Side-chain replacements in a minibinder for ribosome-binding factor A

The target, ribosome-binding factor A from Bacteroidota: MGIRQEKFAKQIQRDLGDLFQQNRQKWLGGEFVTISGVKATPDLGLAKIYISVINVTGRKTVMENLELFGKEIRMELAKKLRHEVRKVPELAFYEDDSLDYVSKMDKIFEELNKKQDPKEE

The starting binder, 75 residues long: QSEAAELLRRAMRLIQTFAAQVKSGAGRREIERTYREAERTIEQLARAIEDPEEAERIERKLRRMLDDIRRAANQ

Predicted starting complex, target first:
């Protein structure tokens, strides 16, 4: 990613992070979310937003709400960016599962404990 | 089952507990205690991860999660 794309992505991460704080109830169903990263395409027409949802049980709600409010989210971001960029990107939201290692290990242990039967390997 | 995996599990549980406390309006002392314990656990985790690039990446991500929740508590 070039220097212009990196600066653009950092600006989006900051501004969108602030917007998520201001709109957590409406846009995120009250769930806590961290923007793990932003990657912009070379033409700056698309920003890929990587989302970490703190509470695992809230992931579905967050991703559904981001889809539902996607246009509003982009419009509010556009207001923050209007004097700094020529073009406001389309937004694509992706779940960052890089920390799911803990959740996967917990699920494996929980499945083993539920059975409490050495027949399962 | 490594020390790092256990510390990551503990750090994530502390972050989730912190989030629940902030969401429910728990007392200031309780919230601060959980925040400090989460910070200490993240530091321990970073030292336990052998690959320094992985350690930095995971620590940065967890600190960002913790800080985002703290920002909400201060609003």
């Amino acid at each position: 990613m070039g220097i212009r794309q990196e600066k653009f992505a950092k600006q989006i991460q900051r501004d969108l992070g602030d917007l998520f704080q201001q709109n957590r109830q409406k846009w995120l169903g009250g769930e806590f979310v961290t923007i793990s990263g932003v990657k912009a395409t070379p033409d700056l027409g698309l920003a890929k937003i990587y989302i970490s949802v703190i509470n695992v049980t809230g992931r579905k709600t967050v991703m559904e709400n981001l889809e539902l409010f996607g246009k509003e989210i982009r419009m509010e971001l556009a207001k923050k960016l209007r004097h700094e960029v020529r073009k406001v990107p389309e937004l694509a939201f992706y779940e960052d599962d890089s920390l799911d290692y803990v959740s996967k290990m917990d699920k494996i242990f929980e499945e083993l404990n539920k059975k409490q039967d050495p027949k399962e390997e | 089952q490594s020390e790092a995996a256990e510390l990551l599990r503990r750090a994530m549980r502390l972050i989730q507990t912190f989030a629940a406390q902030v969401k429910s309006g728990a007392g200031r002392r309780e919230i601060e205690r959980t925040y400090r314990e989460a910070e200490r656990t993240i530091e321990q985790l970073a030292r336990a991860i052998e690959d320094p690039e992985e350690a930095e990446r995971i620590e940065r991500k967890l600190r960002r999660m913790l800080d985002d929740i703290r920002r909400a508590a201060n609003q």

The binder's first and third helices cover a site that runs from the target's Gln21, across Phe32, Thr34 and Ile54, to the helix carrying Leu99 and Asp106. All structures and binding outcomes here are computed, with no experiment behind them. Each mutant is made from, and compared with, the incumbent, the best design so far. Replaced residues are the binder's, and the residues they touch are the target's.

1. Ile69 touches Phe32 and Ile54, and Ala72 touches Phe32. True or false: valine in place of Ile69, with tryptophan in place of Ala72, makes a weaker binder. Prediction: True, it becomes weaker. Trp72 adds Gln21 and Arg24, but the shorter Val69 loses Ile54, which may matter more.

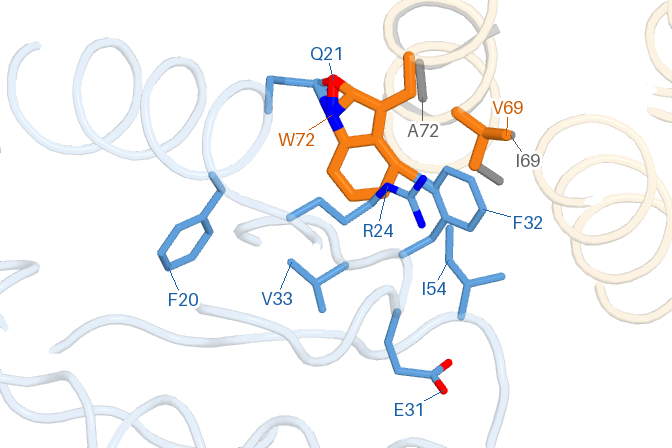
Val69 and Trp72 near the target's Phe32 and Ile54, with old side chains gray, new ones orange and target residues blue. Only one of the repeated predictions is pictured each time, with dashes for its possible hydrogen bonds; the text follows the consensus of the predictions, so the two can differ.

2. At those same positions against Phe32, is binding better with alanine in place of Ile69 and arginine in place of Ala72, or not? Prediction: Not. It is far worse. No reliable pose emerges, perhaps because Phe32 loses nonpolar cover.

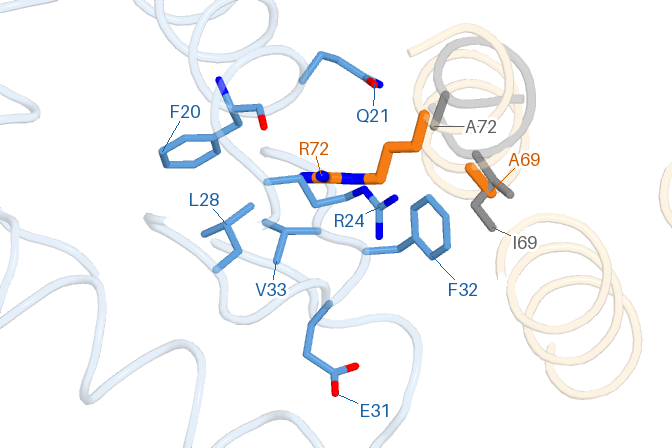
Ala69 and Arg72, laid onto the incumbent's pose, near the target's Arg24 and Phe32.

3. Arg64 rests on Thr34, and Met65 on Thr34, Ile54 and Leu99. Could asparagine in place of Arg64 and leucine in place of Met65 weaken the interaction? Prediction: Yes, probably greatly. The binder cannot be placed with confidence; the shorter side chains may fit poorly around Thr34.

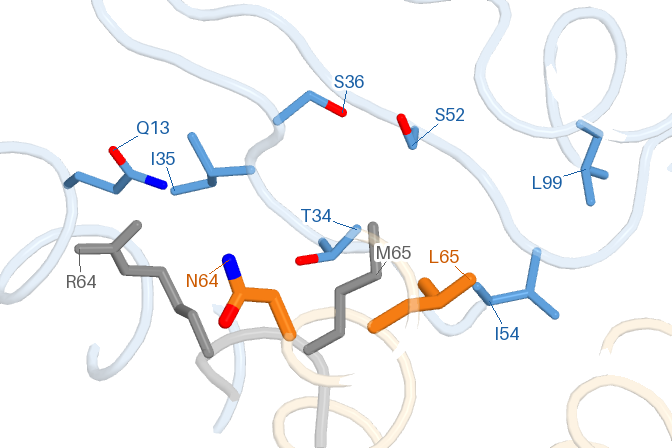
Asn64 and Leu65 near the target's Thr34, Ile54 and Leu99.

4. Arg13 has no lasting contact, while Asp68 hydrogen-bonds to Thr34 and, through its backbone, Gln21. With tyrosine in place of Arg13 and lysine in place of Asp68, does the binder hold on as well? Prediction: No, far less well. Its pose is uncertain, plausibly because lysine cannot accept a hydrogen bond as aspartate does.

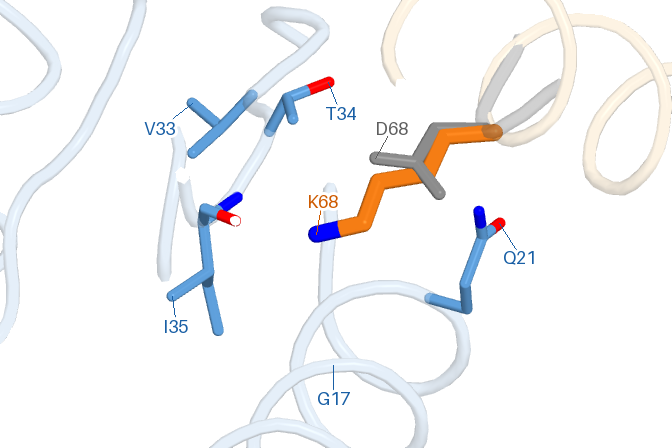
Lys68, laid onto the incumbent's pose, near the target's Gln21 and Thr34.

5. Lys61 forms a salt bridge with Asp96, hydrogen-bonds to Ser98 and touches Leu99; Met65 touches Thr34, Ile54 and Leu99. What is the verdict on leucine in place of Lys61 and glutamine in place of Met65? Prediction: Favourable; binding goes up, and this mutant becomes the incumbent. Leu61 nestles against Ser36, Ser52 and Leu99, while Gln65 keeps Thr34 and Ile54 and hydrogen-bonds to Ser52. Together these gains seem to outweigh the lost salt bridge.

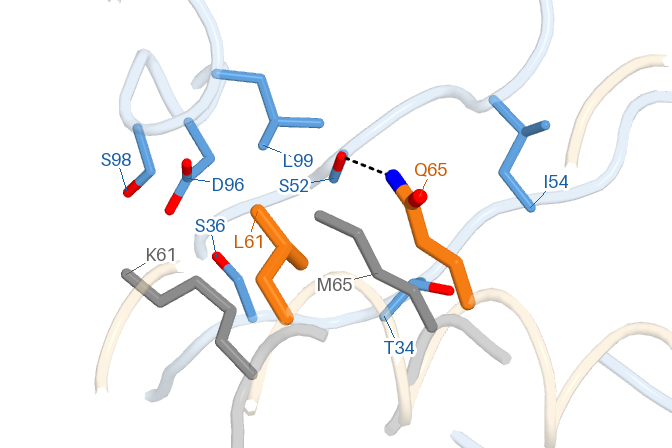
Leu61 and Gln65 near the target's Ser36, Ser52 and Leu99.

6. Leu61 now touches Ser36, Ser52 and Leu99, and Arg64 touches Thr34. How do arginine in place of Leu61 and glutamine in place of Arg64 affect the thermodynamic favourability of binding? Prediction: It drops sharply. Arg61 recovers the bonds to Asp96 and Ser98, and Gln64 keeps Thr34, but the binder's Gln65 leaves Thr34. Close packing may count for more here than charge pairing.

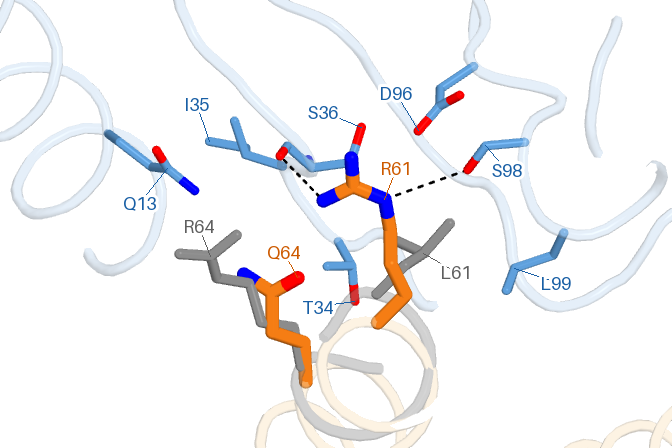
Arg61 and Gln64 near the target's Thr34, Asp96 and Ser98.

7. Ala19 touches Phe32, and the binder's Glu54 touches Tyr101. True or false: arginine in place of Ala19, with isoleucine in place of Glu54, weakens binding. Prediction: True, greatly. Both contacts persist and Arg19 adds Asn55, but the binder's Lys23 loses its salt bridge to Glu31 and Met12 leaves Leu99. The bulky arginine may displace the first helix.

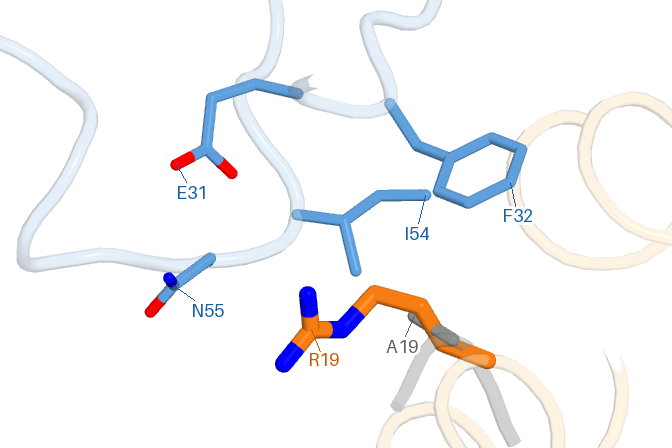
Arg19 near the target's Glu31, Phe32 and Asn55.

8. Leu8 touches Tyr101 and Val102; Lys23 pairs with Glu31 and leans on Phe32. Is binding better with proline in place of Leu8 and glutamate in place of Lys23, or not? Prediction: Not. It is worse. Pro8 moves to Met105, Asp106 and Phe109, Glu23 pairs with Arg24, and the binder's Gln16 loses its hydrogen bond to the backbone of the target's Ile54. Proline may distort the helix.

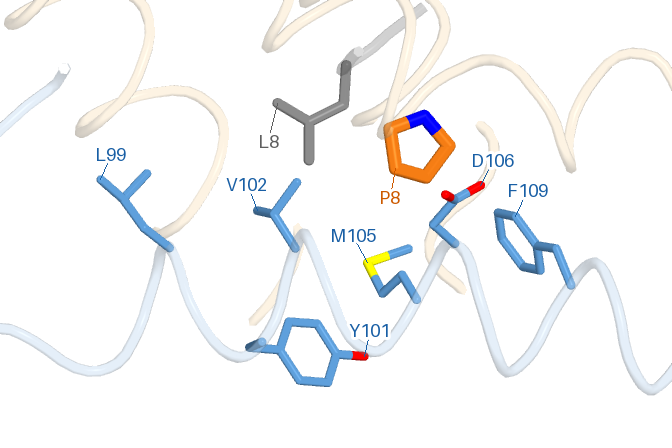
Pro8 near the target's Val102, Met105 and Phe109.

9. Leu8 lies against Tyr101 and Val102, and Met12 against Leu99. Could valine in place of Leu8 and arginine in place of Met12 weaken the interaction? Prediction: Unlikely; they should strengthen it, and this mutant becomes the incumbent. Val8 keeps Val102. Arg12 keeps Leu99 and adds a salt bridge to Asp100 and a hydrogen bond to Ser103, which the binder's Arg9 now engages too. This network probably outweighs repulsion from the target's nearby Arg59.

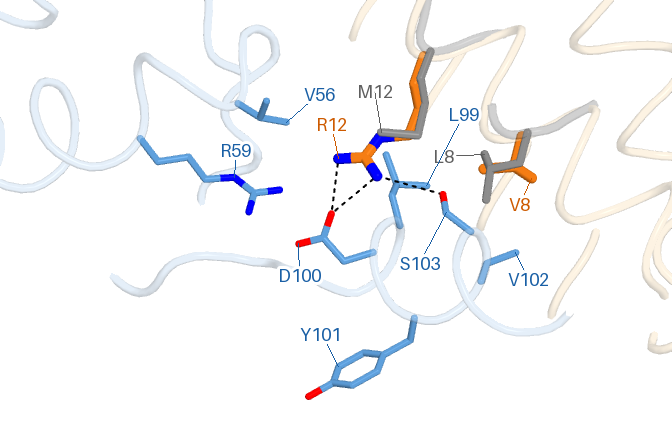
Val8 and Arg12 near the target's Arg59, Asp100, Val102 and Ser103.

10. Leu61 touches Ser36 and Leu99; Gln65 touches Thr34 and Ile54 and bonds to Ser52. With phenylalanine in place of Leu61 and asparagine in place of Gln65, does the binder hold on as well? Prediction: No, far less well. No dependable pose results; the ring may crowd the site, or asparagine may fall short of Ser52.

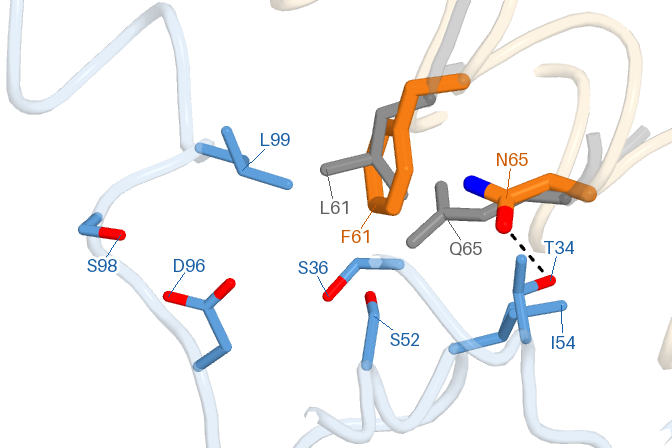
Phe61 and Asn65 near the target's Ser36, Ser52 and Leu99.

11. Gln65 bonds to Ser52, and Ala72 touches Phe32. What is the verdict on phenylalanine in place of Gln65 and valine in place of Ala72? Prediction: Very unfavourable; binding falls steeply. Val72 keeps Phe32 and Phe65 adds Val33 and Val53, but the Ser52 bond goes, as do the first helix's bonds to Ser103. Extra bulk apparently cannot replace them.

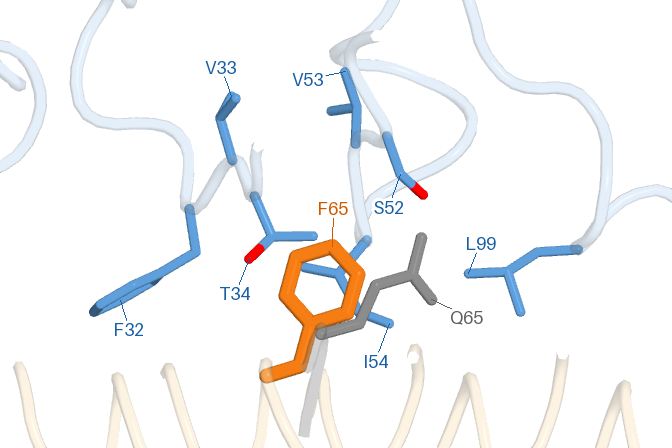
Phe65 near the target's Val33, Ser52 and Val53.

12. Ala19 and Ala72 both touch Phe32. How do aspartate in place of Ala19 and leucine in place of Ala72 affect the favourability of binding? Prediction: It goes far down. Asp19 pairs with Arg24 and Leu72 meets Gln21, but both leave Phe32, a likely cause.

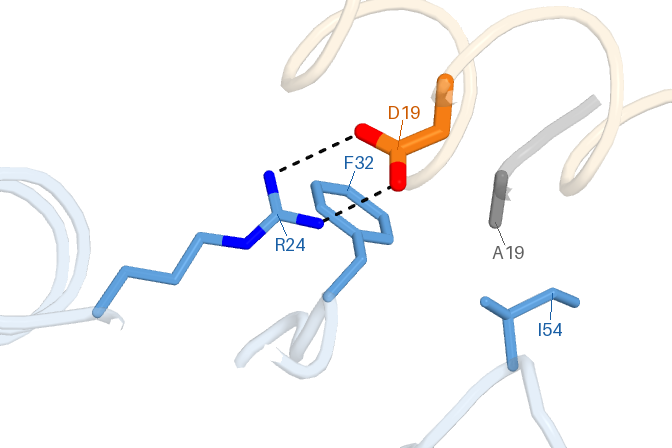
Asp19 near the target's Arg24 and Phe32.

13. Ala19 touches Phe32, and Ile69 touches Phe32 and Ile54. True or false: serine in place of Ala19, with leucine in place of Ile69, makes a weaker binder. Prediction: False; binding barely shifts, and the incumbent stays. Both keep their contacts, probably because serine is still small and leucine still large and nonpolar.

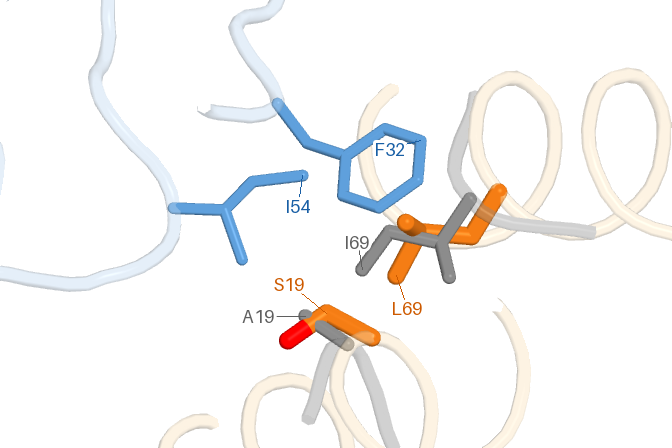
Ser19 and Leu69 near the target's Phe32 and Ile54.

14. Arg12 bonds to Asp100 and Ser103, and Asp68 to Thr34 and Gln21. Is binding better with glutamate in place of Arg12 and leucine in place of Asp68, or not? Prediction: Not. It is far worse. The pose is unresolved; Asp100 may repel glutamate, and leucine's side chain cannot hydrogen-bond.

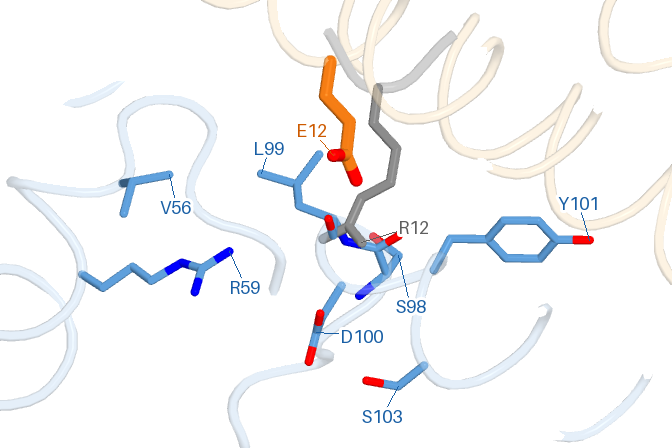
Glu12 near the target's Arg59, Asp100 and Ser103.

15. Ser2 grazes Asp106, and Asp68 bonds to Thr34 and Gln21. Could arginine in place of Ser2 and serine in place of Asp68 weaken the interaction? Prediction: Yes, probably severely. Arg2 rests on Asp106. Ser68 keeps the backbone bond to Gln21 but misses Thr34, which likely explains the drop.

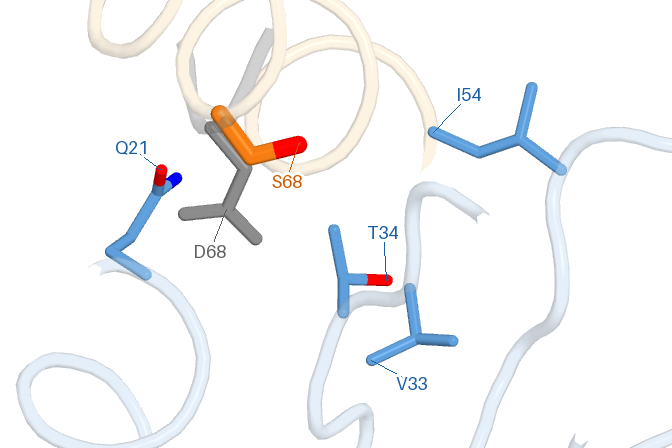
Ser68 near the target's Gln21 and Thr34.

16. Gln65 bonds to Ser52, and Ile69 covers Phe32 and Ile54. With leucine in place of Gln65 and asparagine in place of Ile69, does the binder hold on as well? Prediction: No, far less well. No convincing pose appears, suggesting that these polar and nonpolar roles cannot be swapped.

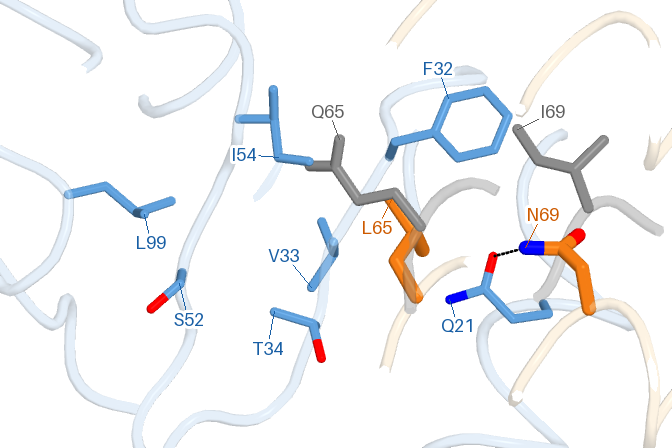
Leu65 and Asn69 near the target's Phe32, Ser52 and Ile54.

17. Arg9 bonds to Ser103 and pairs with Asp106; Asp68 bonds to Thr34 and Gln21. What is the verdict on glutamine in place of Arg9 and glycine in place of Asp68? Prediction: Very unfavourable; binding falls sharply. Gln9 finds no lasting partner and Gly68 keeps only Gln21, so both helices probably lose an anchor.

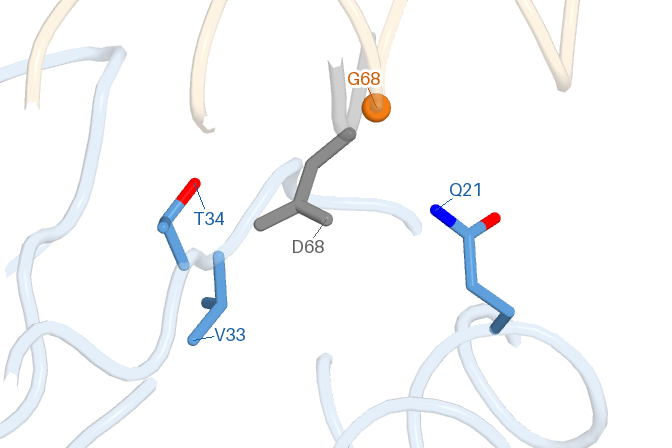
Gly68 near the target's Gln21 and Thr34.

18. Leu61 touches Ser36 and Leu99, and Arg64 touches Thr34. How do phenylalanine in place of Leu61 and leucine in place of Arg64 affect the favourability of binding? Prediction: It drops steeply. Those contacts survive and Phe61 adds Ser52, so nothing local explains it. The binder's Arg9 and Arg12 lose Ser103, perhaps through a shifted pose.

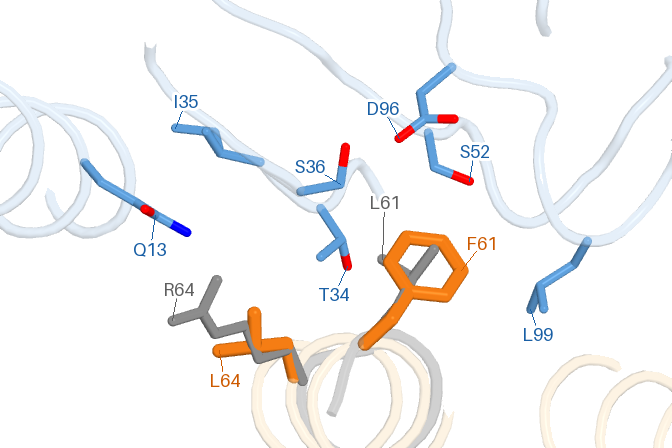
Phe61 and Leu64 near the target's Thr34, Ser36 and Leu99.

19. Gln1 brushes Phe109, and Asp68 bonds to Thr34 and Gln21. True or false: tyrosine in place of both Gln1 and Asp68 weakens binding. Prediction: True, greatly. Tyr1 meets Met105 and Phe109, while Tyr68 bonds to Gly17 and Gln21 and spreads over Phe20, Phe32, Val33 and Thr34. These gains apparently cannot offset the lost Thr34 hydrogen bond.

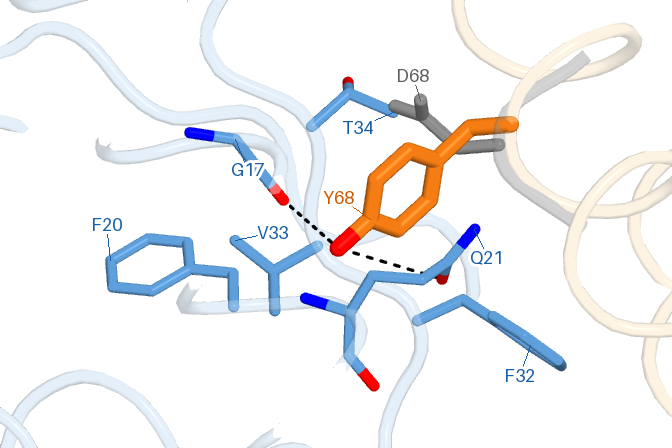
Tyr68 near the target's Gly17, Phe20, Gln21 and Thr34.

The best design carries Val8, Arg12, Leu61 and Gln65, from mutants 5 and 9, and is predicted to bind far better than the start: QSEAAELVRRARRLIQTFAAQVKSGAGRREIERTYREAERTIEQLARAIEDPEEAERIERLLRRQLDDIRRAANQ

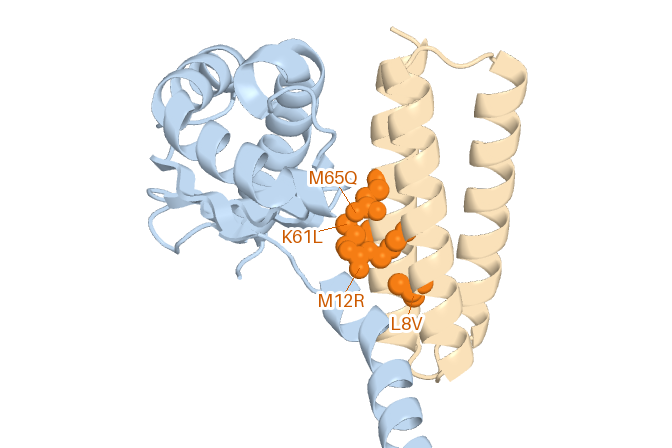
The final complex, with the target pale blue, the binder pale orange and side chains that differ from the start as orange spheres.

What does this target want from a binder? Replacements come in pairs throughout, so individual roles are inferences. Around the target's Phe32 and Ile54, the predictions favour isoleucine or leucine at binder position 69, alanine or serine at 19, and alanine at 72. Along the target's strands they favour leucine at 61, arginine at 64, glutamine at 65 to reach Ser52, and aspartate at 68 to bond with Thr34. Facing the target's Asp100, Val102, Ser103 and Asp106, they favour arginines at 9 and 12, alongside valine at 8.

The predictions disfavour every tested mutant that gives up the binder's Asp68 or Arg64, as well as those with charge at 19, larger residues at 72, aromatic rings at 61 or 65, proline at 8 or glutamate at 12. They reward well-placed hydrogen bonds and snug nonpolar packing over added bulk.